What Shapes a Nanobody's Fit to Archaeal Rpo11

The starting design is a nanobody of 123 residues set against Rpo11, a subunit of DNA-directed RNA polymerase from a Nitrososphaerales archaeon. All structures here are predictions, and every verdict on binding is computed from them rather than measured.

Target sequence: MMPNYLSKKDDVLEVRFVNEDIALADILHHELLKDEKVIFAGVAPSHPLLAENKLIIQSKGDPTKILLRSVERALATIKEMLDKTESILGKRGV

Starting design: QVQLVESGGGLVQAGGSLRLSCAASESISSFKLVGWFRQAPGPEREFVATIDLGYGSKYYRNSVKGRFTISRDNAKNTVYLQMNNMKPEDTAVYYCAANPGEDTILPEKYDYWGQGTQVTVSS

Backbone model:
Amino acid sequence: MMPNYLSKKDDVLEVRFVNEDIALADILHHELLKDEKVIFAGVAPSHPLLAENKLIIQSKGDPTKILLRSVERALATIKEMLDKTESILGKRGV
Amino acid sequence: QVQLVESGGGLVQAGGSLRLSCAASESISSFKLVGWFRQAPGPEREFVATIDLGYGSKYYRNSVKGRFTISRDNAKNTVYLQMNNMKPEDTAVYYCAANPGEDTILPEKYDYWGQGTQVTVSS
């Protein structure tokens, strides 16, 4: 889930993801579309032979900050799911 | 020497429709992206819509999503922008642009540009 390449201009950020699950890109895309400052967000394949996807963001304000808060929201969702699963399973060990 | 020629611009009343055409002097399948940008007086050209000619992906500026549709006709070597429910804010010079590289919405990454066609939406 590591970005390998970034391209930034004042209101546009393009981030490349390699060898990442498409489900993760979908989660981030979903969080970005909820943000009222986002002018455009999209996921594009960037290499047909590699598992590469490019996330493109255009926004009012700093798209890096918008991406970071979208990542934080995605992580919070994942953490909530983890906590519920652990509660159901009675948690690992004492 | 690729040349792009836009047509279909003009005057339309708010709520109306126009279809822009972008005809290429060479096969459009030699490009990765073909799309539309627009420029109102003042600021730089802004992204409107683009189509990835390999994957078929279509990208739209949020403010035009649901109103504008980008499409291609391989037999005519042409890309279209169907603009419905037009608003005065859509008034601009519309440019067709092409890029052989990666998908992008940055105008400086597009190597080929048409001359532009004026679209005016009256209230």

Residues are numbered sequentially along each chain, without antibody-specific numbering. The nanobody sits against the target's strands and neighboring loops. In its CDR3 loop, Ile105 rests on target Val12, Phe40, Ile56 and Gln58, and Leu106 on target Lys9, Val12 and Glu14. Binder Glu102 forms salt bridges with target Arg16 and Lys54, as binder Glu108 does with target Lys9.

In CDR2, Tyr55 touches target Pro45, and Tyr59 lies against target Phe40 and Ala44. From the framework, Phe47 meets target Phe40, Arg61 meets target Ile39, and Asn62 hydrogen-bonds to the backbone of target Val38 and Ile39. Each round edits the binder and is compared with the best design so far.

Round 1. Q: Judge the variant with Tyr55→Phe and Ile105→Met: does predicted binding drop? A: Yes, it drops, and neither edit is kept. The variant has no reliable pose, so its new contacts are unknown. Phenylalanine removes the hydroxyl from the ring beside target Pro45, while methionine puts a flexible chain where branched isoleucine fits among target Val12, Phe40, Ile56 and Gln58. Either change could be responsible.

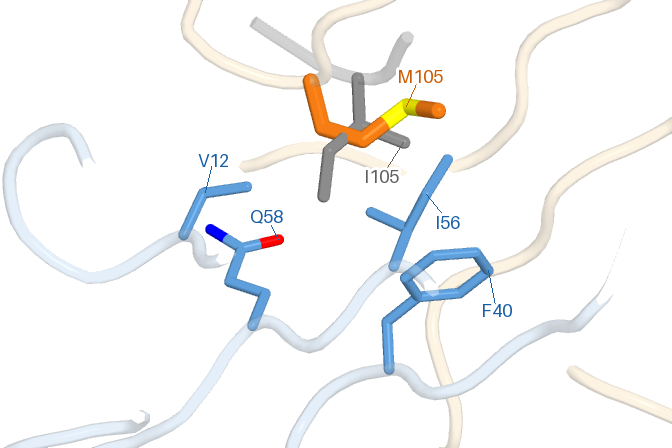
Ile105→Met beside target Val12, Phe40, Ile56 and Gln58, with the old side chain in gray, the new one in orange and target residues in blue. Each close-up shows one of several predicted models, with close polar atoms joined by dashes; the description keeps to bonds found in a majority of the models.

Round 2. Q: Do Leu106→Phe and Glu108→Ser give the target a stronger predicted partner than the best design so far? A: No, a weaker one, so both are set aside. The model cannot place this variant with confidence. Serine lacks the charge behind the salt bridge to target Lys9, and phenylalanine is bulkier than the leucine lying on target Lys9, Val12 and Glu14. Lost attraction and poorer fit are both plausible causes.

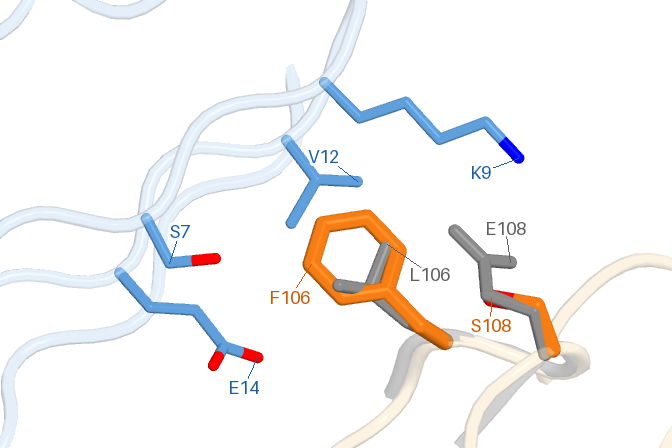
Leu106→Phe and Glu108→Ser, overlaid on the earlier design's pose, with target Ser7, Lys9, Val12 and Glu14.

Round 3. Q: Are Tyr59→Ile and Glu102→Gln expected to hurt binding? A: Yes, predicted binding suffers, and the starting design stays. Again no dependable pose emerges. Isoleucine removes the broad ring covering target Phe40 and Ala44. Glutamine has nearly the shape of glutamate but is neutral, so it cannot form salt bridges with target Arg16 and Lys54. The two effects cannot be separated here.

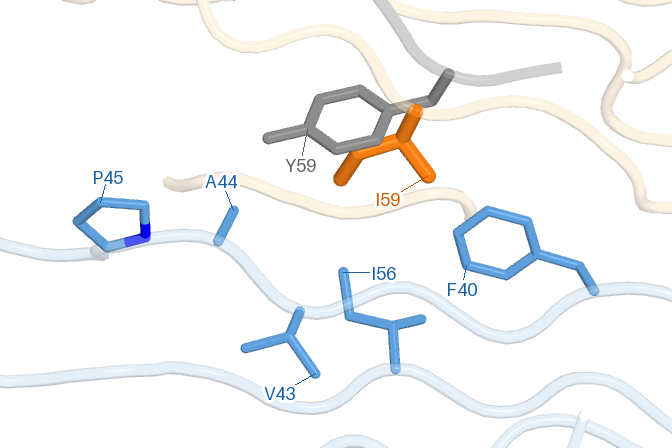
Tyr59→Ile with target Phe40, Val43, Ala44, Pro45 and Ile56.

Round 4. Q: With Tyr55→His and Leu106→Met, does computed binding fall? A: No, it holds about steady, and the edits are not adopted. Histidine keeps a ring at the position that faces target Pro45, and methionine keeps a hydrophobic chain at the one that faces target Val12. That may explain the tolerance, but the pose is too uncertain to show whether either contact survives.

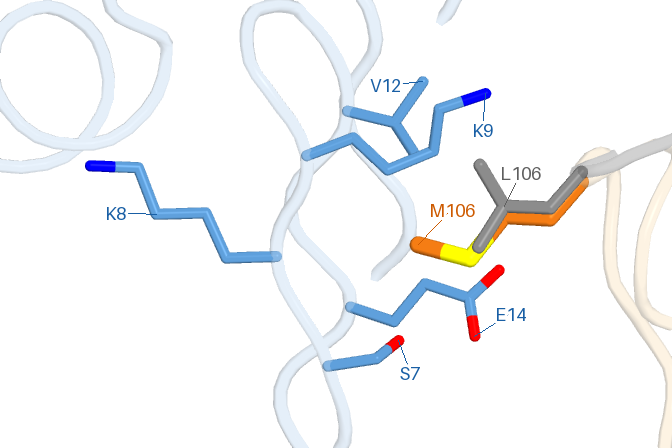
Leu106→Met with target Ser7, Lys8, Lys9, Val12 and Glu14.

Round 5. Q: Could Thr104→Val and Ile105→Val make a stronger partner in the prediction? A: No, a roughly equivalent one, so the starting design remains. Binder position 104 trades a hydrogen bond to target Glu14 for nonpolar contact with target Ile56. The shorter Val105 still reaches target Val12 and Phe40, but no longer Ile56 or Gln58. Binder Glu102 loses its salt bridges and gains a backbone hydrogen bond with target Lys54, while binder Asp103 comes close to the like-charged target Glu14. These shifts do not readily explain the even result.

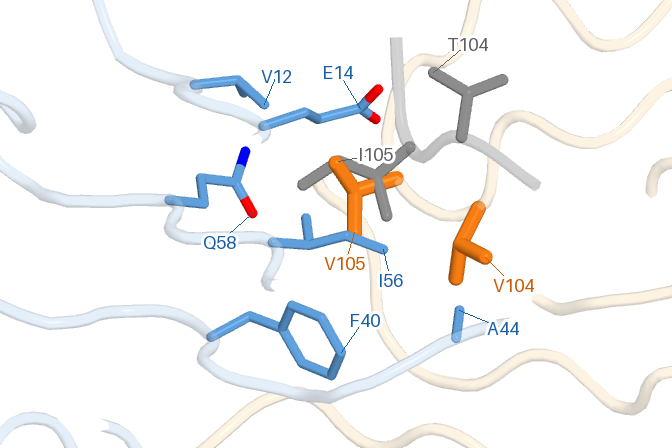
Ile105→Val and Thr104→Val with target Val12, Glu14, Phe40, Ala44, Ile56 and Gln58.

Round 6. Q: Tell me about Gly54→Val and Pro100→Arg: do they hurt modelled binding? A: No, they help, and both are carried forward. Neither position, the first in CDR2 and the second in CDR3, holds a steady contact with the target before or after, so contacts do not explain the gain. Replacing glycine restricts a backbone and replacing proline frees one, so a change in loop shape is possible, though unproven.

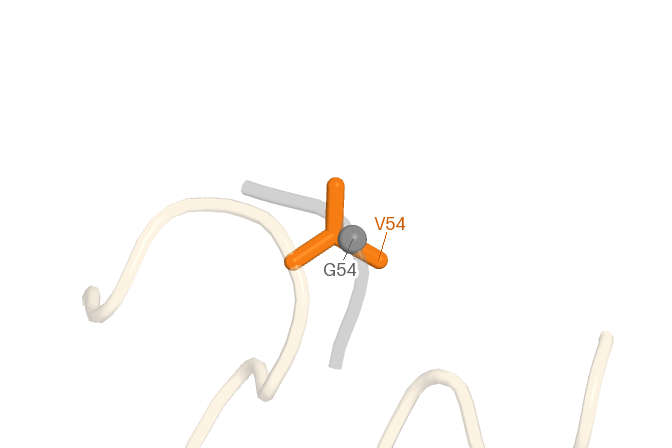
Gly54→Val, with no target residue near enough to be drawn.

Round 7. Q: Take Asp52→Tyr together with Asp103→Phe: does predicted binding drop? A: No, it climbs sharply, and this becomes the best design so far. In CDR2, Asp52 had no stable contact, whereas Tyr52 lies on target Ala44 and Pro45 and hydrogen-bonds to the Pro45 backbone. In CDR3, Phe103 retains the contact with target Ala44 and the backbone hydrogen bond with target Lys54, and also reaches target Phe40 and Ile56. Binder Tyr59 gains a hydrogen bond to the backbone of target Val43, while binder Thr104 lets go of target Glu14 and binder Ile105 of target Val12. Rings probably suit this largely nonpolar surface better than carboxylates, which are costly to bury, but the credit belongs to the pair.

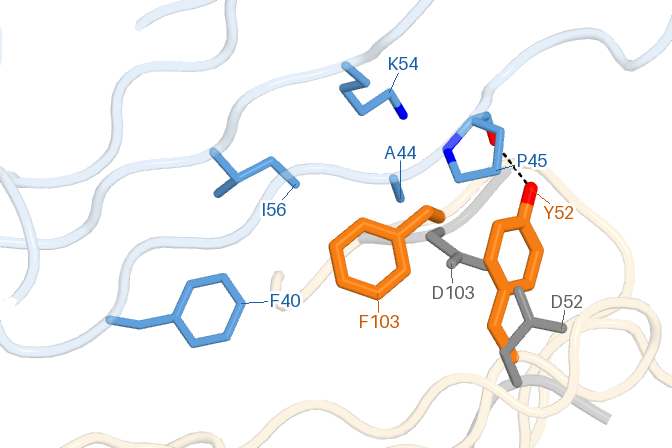
Asp103→Phe and Asp52→Tyr with target Phe40, Ala44, Pro45, Lys54 and Ile56.

Round 8. Q: Would Tyr59→Val and Ile105→Phe give the target a stronger computed partner? A: No, a far weaker one, and both are discarded. No trustworthy pose is found. Valine is too short to replace a tyrosine that spans target Phe40, Gly42, Val43 and Ala44, and it has no hydroxyl to offer the Val43 backbone. Phenylalanine may also crowd the space among target Phe40, Ile56 and Gln58 where Ile105 sits.

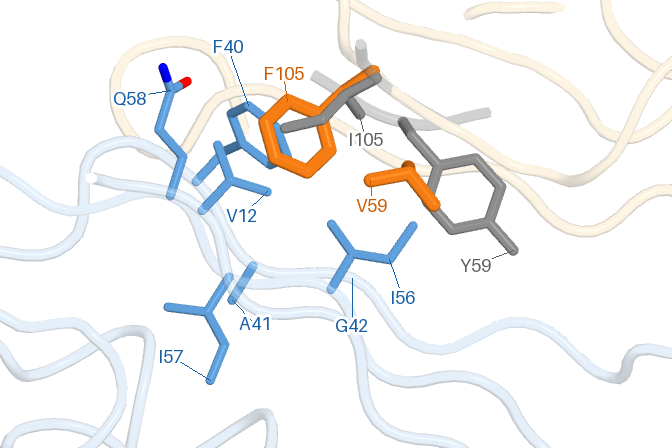
Tyr59→Val and Ile105→Phe with target Val12, Phe40, Ala41, Gly42, Ile56, Ile57 and Gln58.

Round 9. Q: Do Tyr59→Glu and Phe103→Arg harm binding in the model? A: Yes, it suffers badly, so the round 7 design stays. Glu59 touches only target Phe40, and the bond to the Val43 backbone is gone. Arg103 still lies on target Ala44 and Ile56 and adds hydrogen bonding to the target backbone, but leaves Phe40. Binder Tyr52 also loses target Ala44 and its bond to the Pro45 backbone. Some contacts return elsewhere, including binder Thr104 with target Glu14, yet they apparently cannot offset putting charges on a nonpolar patch.

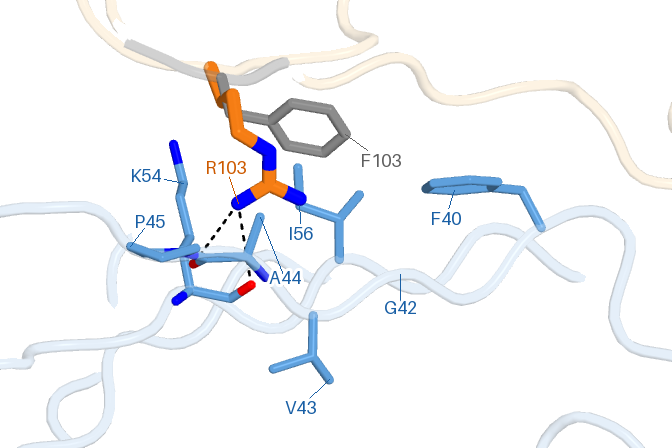
Phe103→Arg with target Phe40, Gly42, Val43, Ala44, Pro45, Lys54 and Ile56.

Round 10. Q: Judge Lys32→Asn with Lys58→Leu: does predicted binding go down? A: No, it rises, and both edits are kept. In CDR1, Lys32 had no lasting contact, but Asn32 hydrogen-bonds to target His47 and rests against target Pro48. Binder Tyr52 now also touches Pro48 and bonds to the backbone of target Ser46 and His47, although binder Phe103 slips off target Phe40. Binder position 58 makes no steady contact either way. A closer fit to this target loop is a likely reason, but a contribution from Leu58 cannot be excluded.

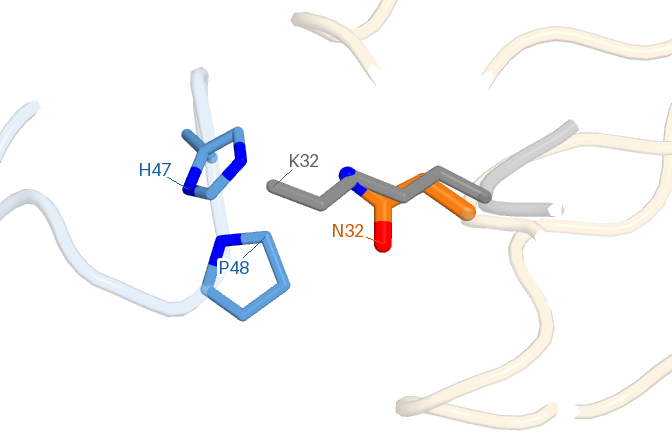
Lys32→Asn with target His47 and Pro48.

Round 11. Q: Is the variant with Ser29→Asp and Gly56→Ser a stronger predicted partner? A: No, it is about equivalent, and the round 10 design stands. Neither the CDR1 position nor the CDR2 position engages the target steadily, before or after. Small polar side chains away from the contact surface plausibly have little to change.

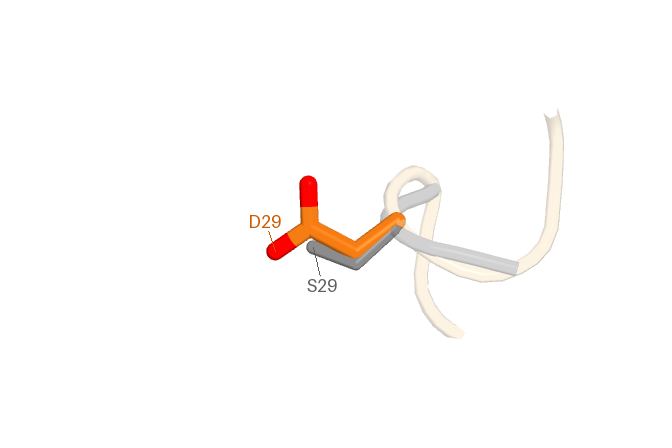
Ser29→Asp, with no target residue close enough to appear.

Round 12. Q: Should we expect Tyr59→Met and Glu102→Asp to hurt binding? A: Yes, computed binding suffers, and neither is retained. Met59 keeps target Phe40 but loses Ala44 and the hydrogen bond to the Val43 backbone. Glu102 formed salt bridges with target Arg16 and Lys54 and lay against target Ser46 and His47, whereas Asp102 only grazes these residues. Aspartate has the same charge but is one carbon shorter, which suggests that reach matters for these contacts.

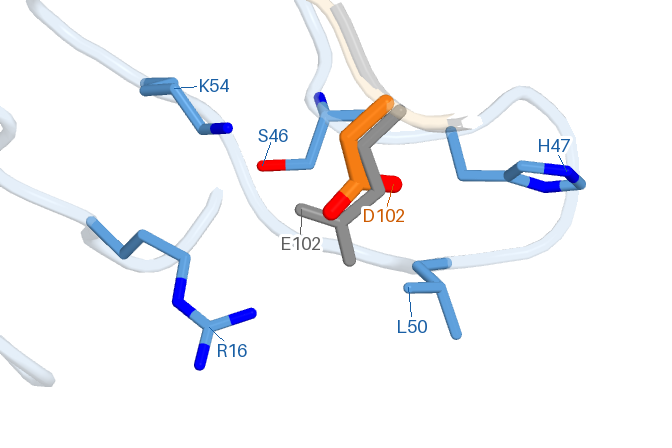
Glu102→Asp with target Arg16, Ser46, His47, Leu50 and Lys54.

Round 13. Q: Consider Tyr52→Phe and Tyr55→His: does modelled binding drop? A: Yes, it drops, so both tyrosines stay. Phe52 still covers target Ala44, Pro45 and Pro48, but without a hydroxyl it loses the hydrogen bonds to the backbone of target Pro45, Ser46 and His47. His55 only brushes Pro45, where Tyr55 lay against both prolines. Histidine at this position was tolerated in round 4, which hints that the missing Tyr52 hydroxyl matters, though that was a different design with an uncertain pose.

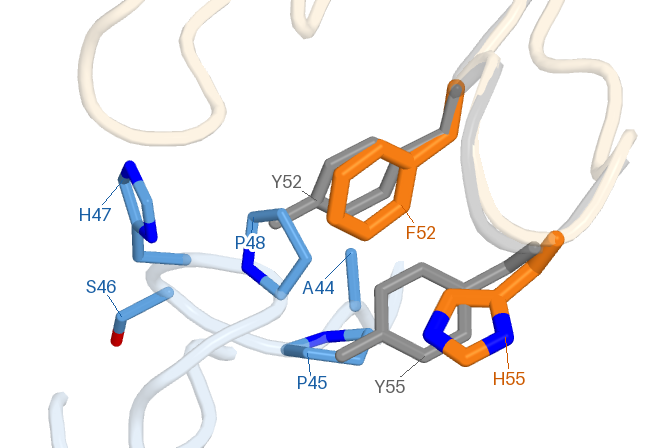
Tyr52→Phe and Tyr55→His with target Ala44, Pro45, Ser46, His47 and Pro48.

Round 14. Q: Do Tyr52→Asp and Glu108→Ser offer the target a stronger partner, as computed? A: No, a weaker one, and they are not carried forward. Going back to aspartate leaves binder position 52 without a steady hold on the target. Ser108 hydrogen-bonds to target Lys9 in place of the salt bridge, and binder Tyr59 loses its bond to the backbone of target Val43. Binder Phe103 regains target Phe40 and binder Ile105 regains target Val12, but this seems too little to compensate.

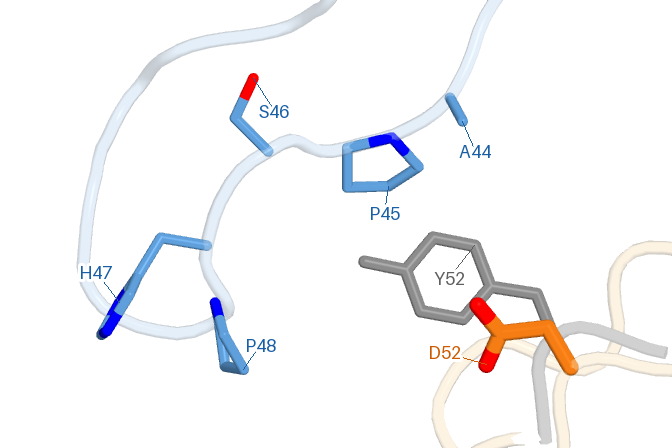
Tyr52→Asp with target Ala44, Pro45, Ser46, His47 and Pro48.

Round 15. Q: What about Tyr52→Arg and Glu108→Phe: do they hurt predicted binding? A: Yes, it suffers greatly, and both are dropped. Arg52 touches target Pro45 and bonds to its backbone, but gives up target Ala44, Ser46, His47 and Pro48. Phe108 makes no steady contact, so the salt bridge to target Lys9 disappears with nothing in its place. Weakening two separate parts of the interface at once may account for the size of the fall.

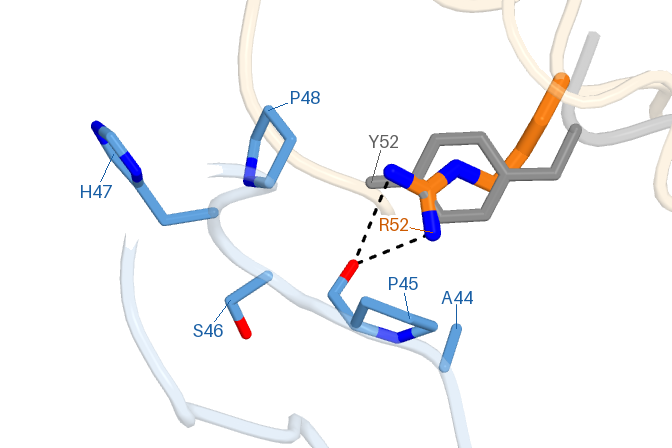
Tyr52→Arg with target Ala44, Pro45, Ser46, His47 and Pro48.

Round 16. Q: Judge the variant with Tyr55→Asp and Glu108→Ile: does computed binding decline? A: Yes, it declines, and the best design so far is unchanged. Asp55 loses target Pro48 and scarcely meets Pro45, while uncharged Ile108 only skims target Lys9. Binder Phe103 recovers target Phe40, but binder Tyr52 loses target Ala44 and its bonds to the Pro45 and Ser46 backbone. The Tyr55 ring may therefore help seat its neighbor, although the pairing of edits leaves that open.

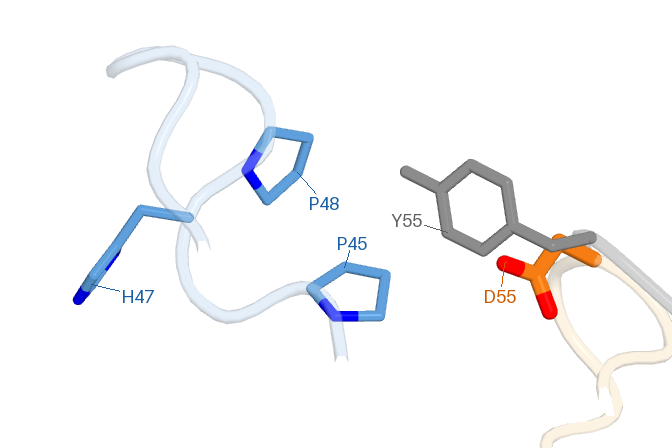
Tyr55→Asp with target Pro45, His47 and Pro48.

The best design overall comes from round 10 and carries Lys32→Asn, Asp52→Tyr, Gly54→Val, Lys58→Leu, Pro100→Arg and Asp103→Phe. Its predicted binding is far better than that of the start, and its interface is modelled with confidence. In it, binder Val54 touches target Pro48, and binder Phe103 shares a backbone hydrogen bond with target Ser46.

Final design: QVQLVESGGGLVQAGGSLRLSCAASESISSFNLVGWFRQAPGPEREFVATIYLVYGSLYYRNSVKGRFTISRDNAKNTVYLQMNNMKPEDTAVYYCAANRGEFTILPEKYDYWGQGTQVTVSS

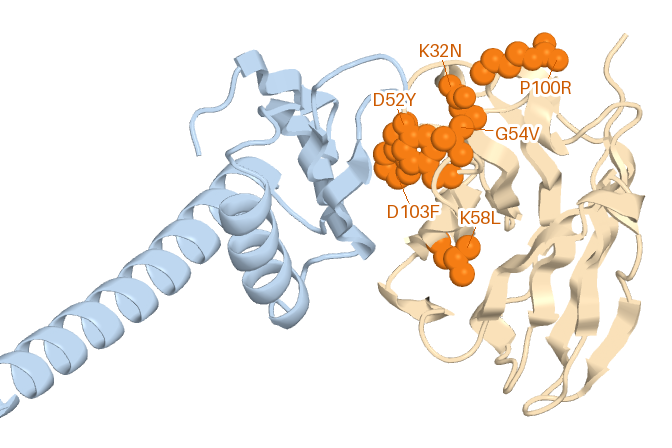
The whole final complex, with the target in pale blue, the binder in pale orange and the side chains that differ from the start as orange spheres.

So what does this target want from a binder? Along its stretch from Ala44 to Pro48, the predictions favor tyrosine at binder position 52, whose ring covers the prolines while its hydroxyl can bond to exposed backbone. Tyr55, Val54 and a small polar Asn32 complete that part of the binder. On the nonpolar surface around target Phe40, Ala44 and Ile56, they favor binder Tyr59, Phe103 and a medium-sized, branched Ile105. Binder Leu106 meets target Val12, and framework Phe47, Arg61 and Asn62 hold target Val38 to Phe40, though those framework positions were never varied.

At the charged edges, the predictions favor glutamate at binder position 102, long enough to reach target Arg16 and Lys54, and at 108, opposite target Lys9. They disfavor variants that put charges at binder positions 52, 55, 59 or 103, remove the ring at 59 or the hydroxyl at 52, add a bulky ring at 105, or take away the charge at 108. Because every edit was tried as part of a pair, these preferences are inferences from the pattern across rounds.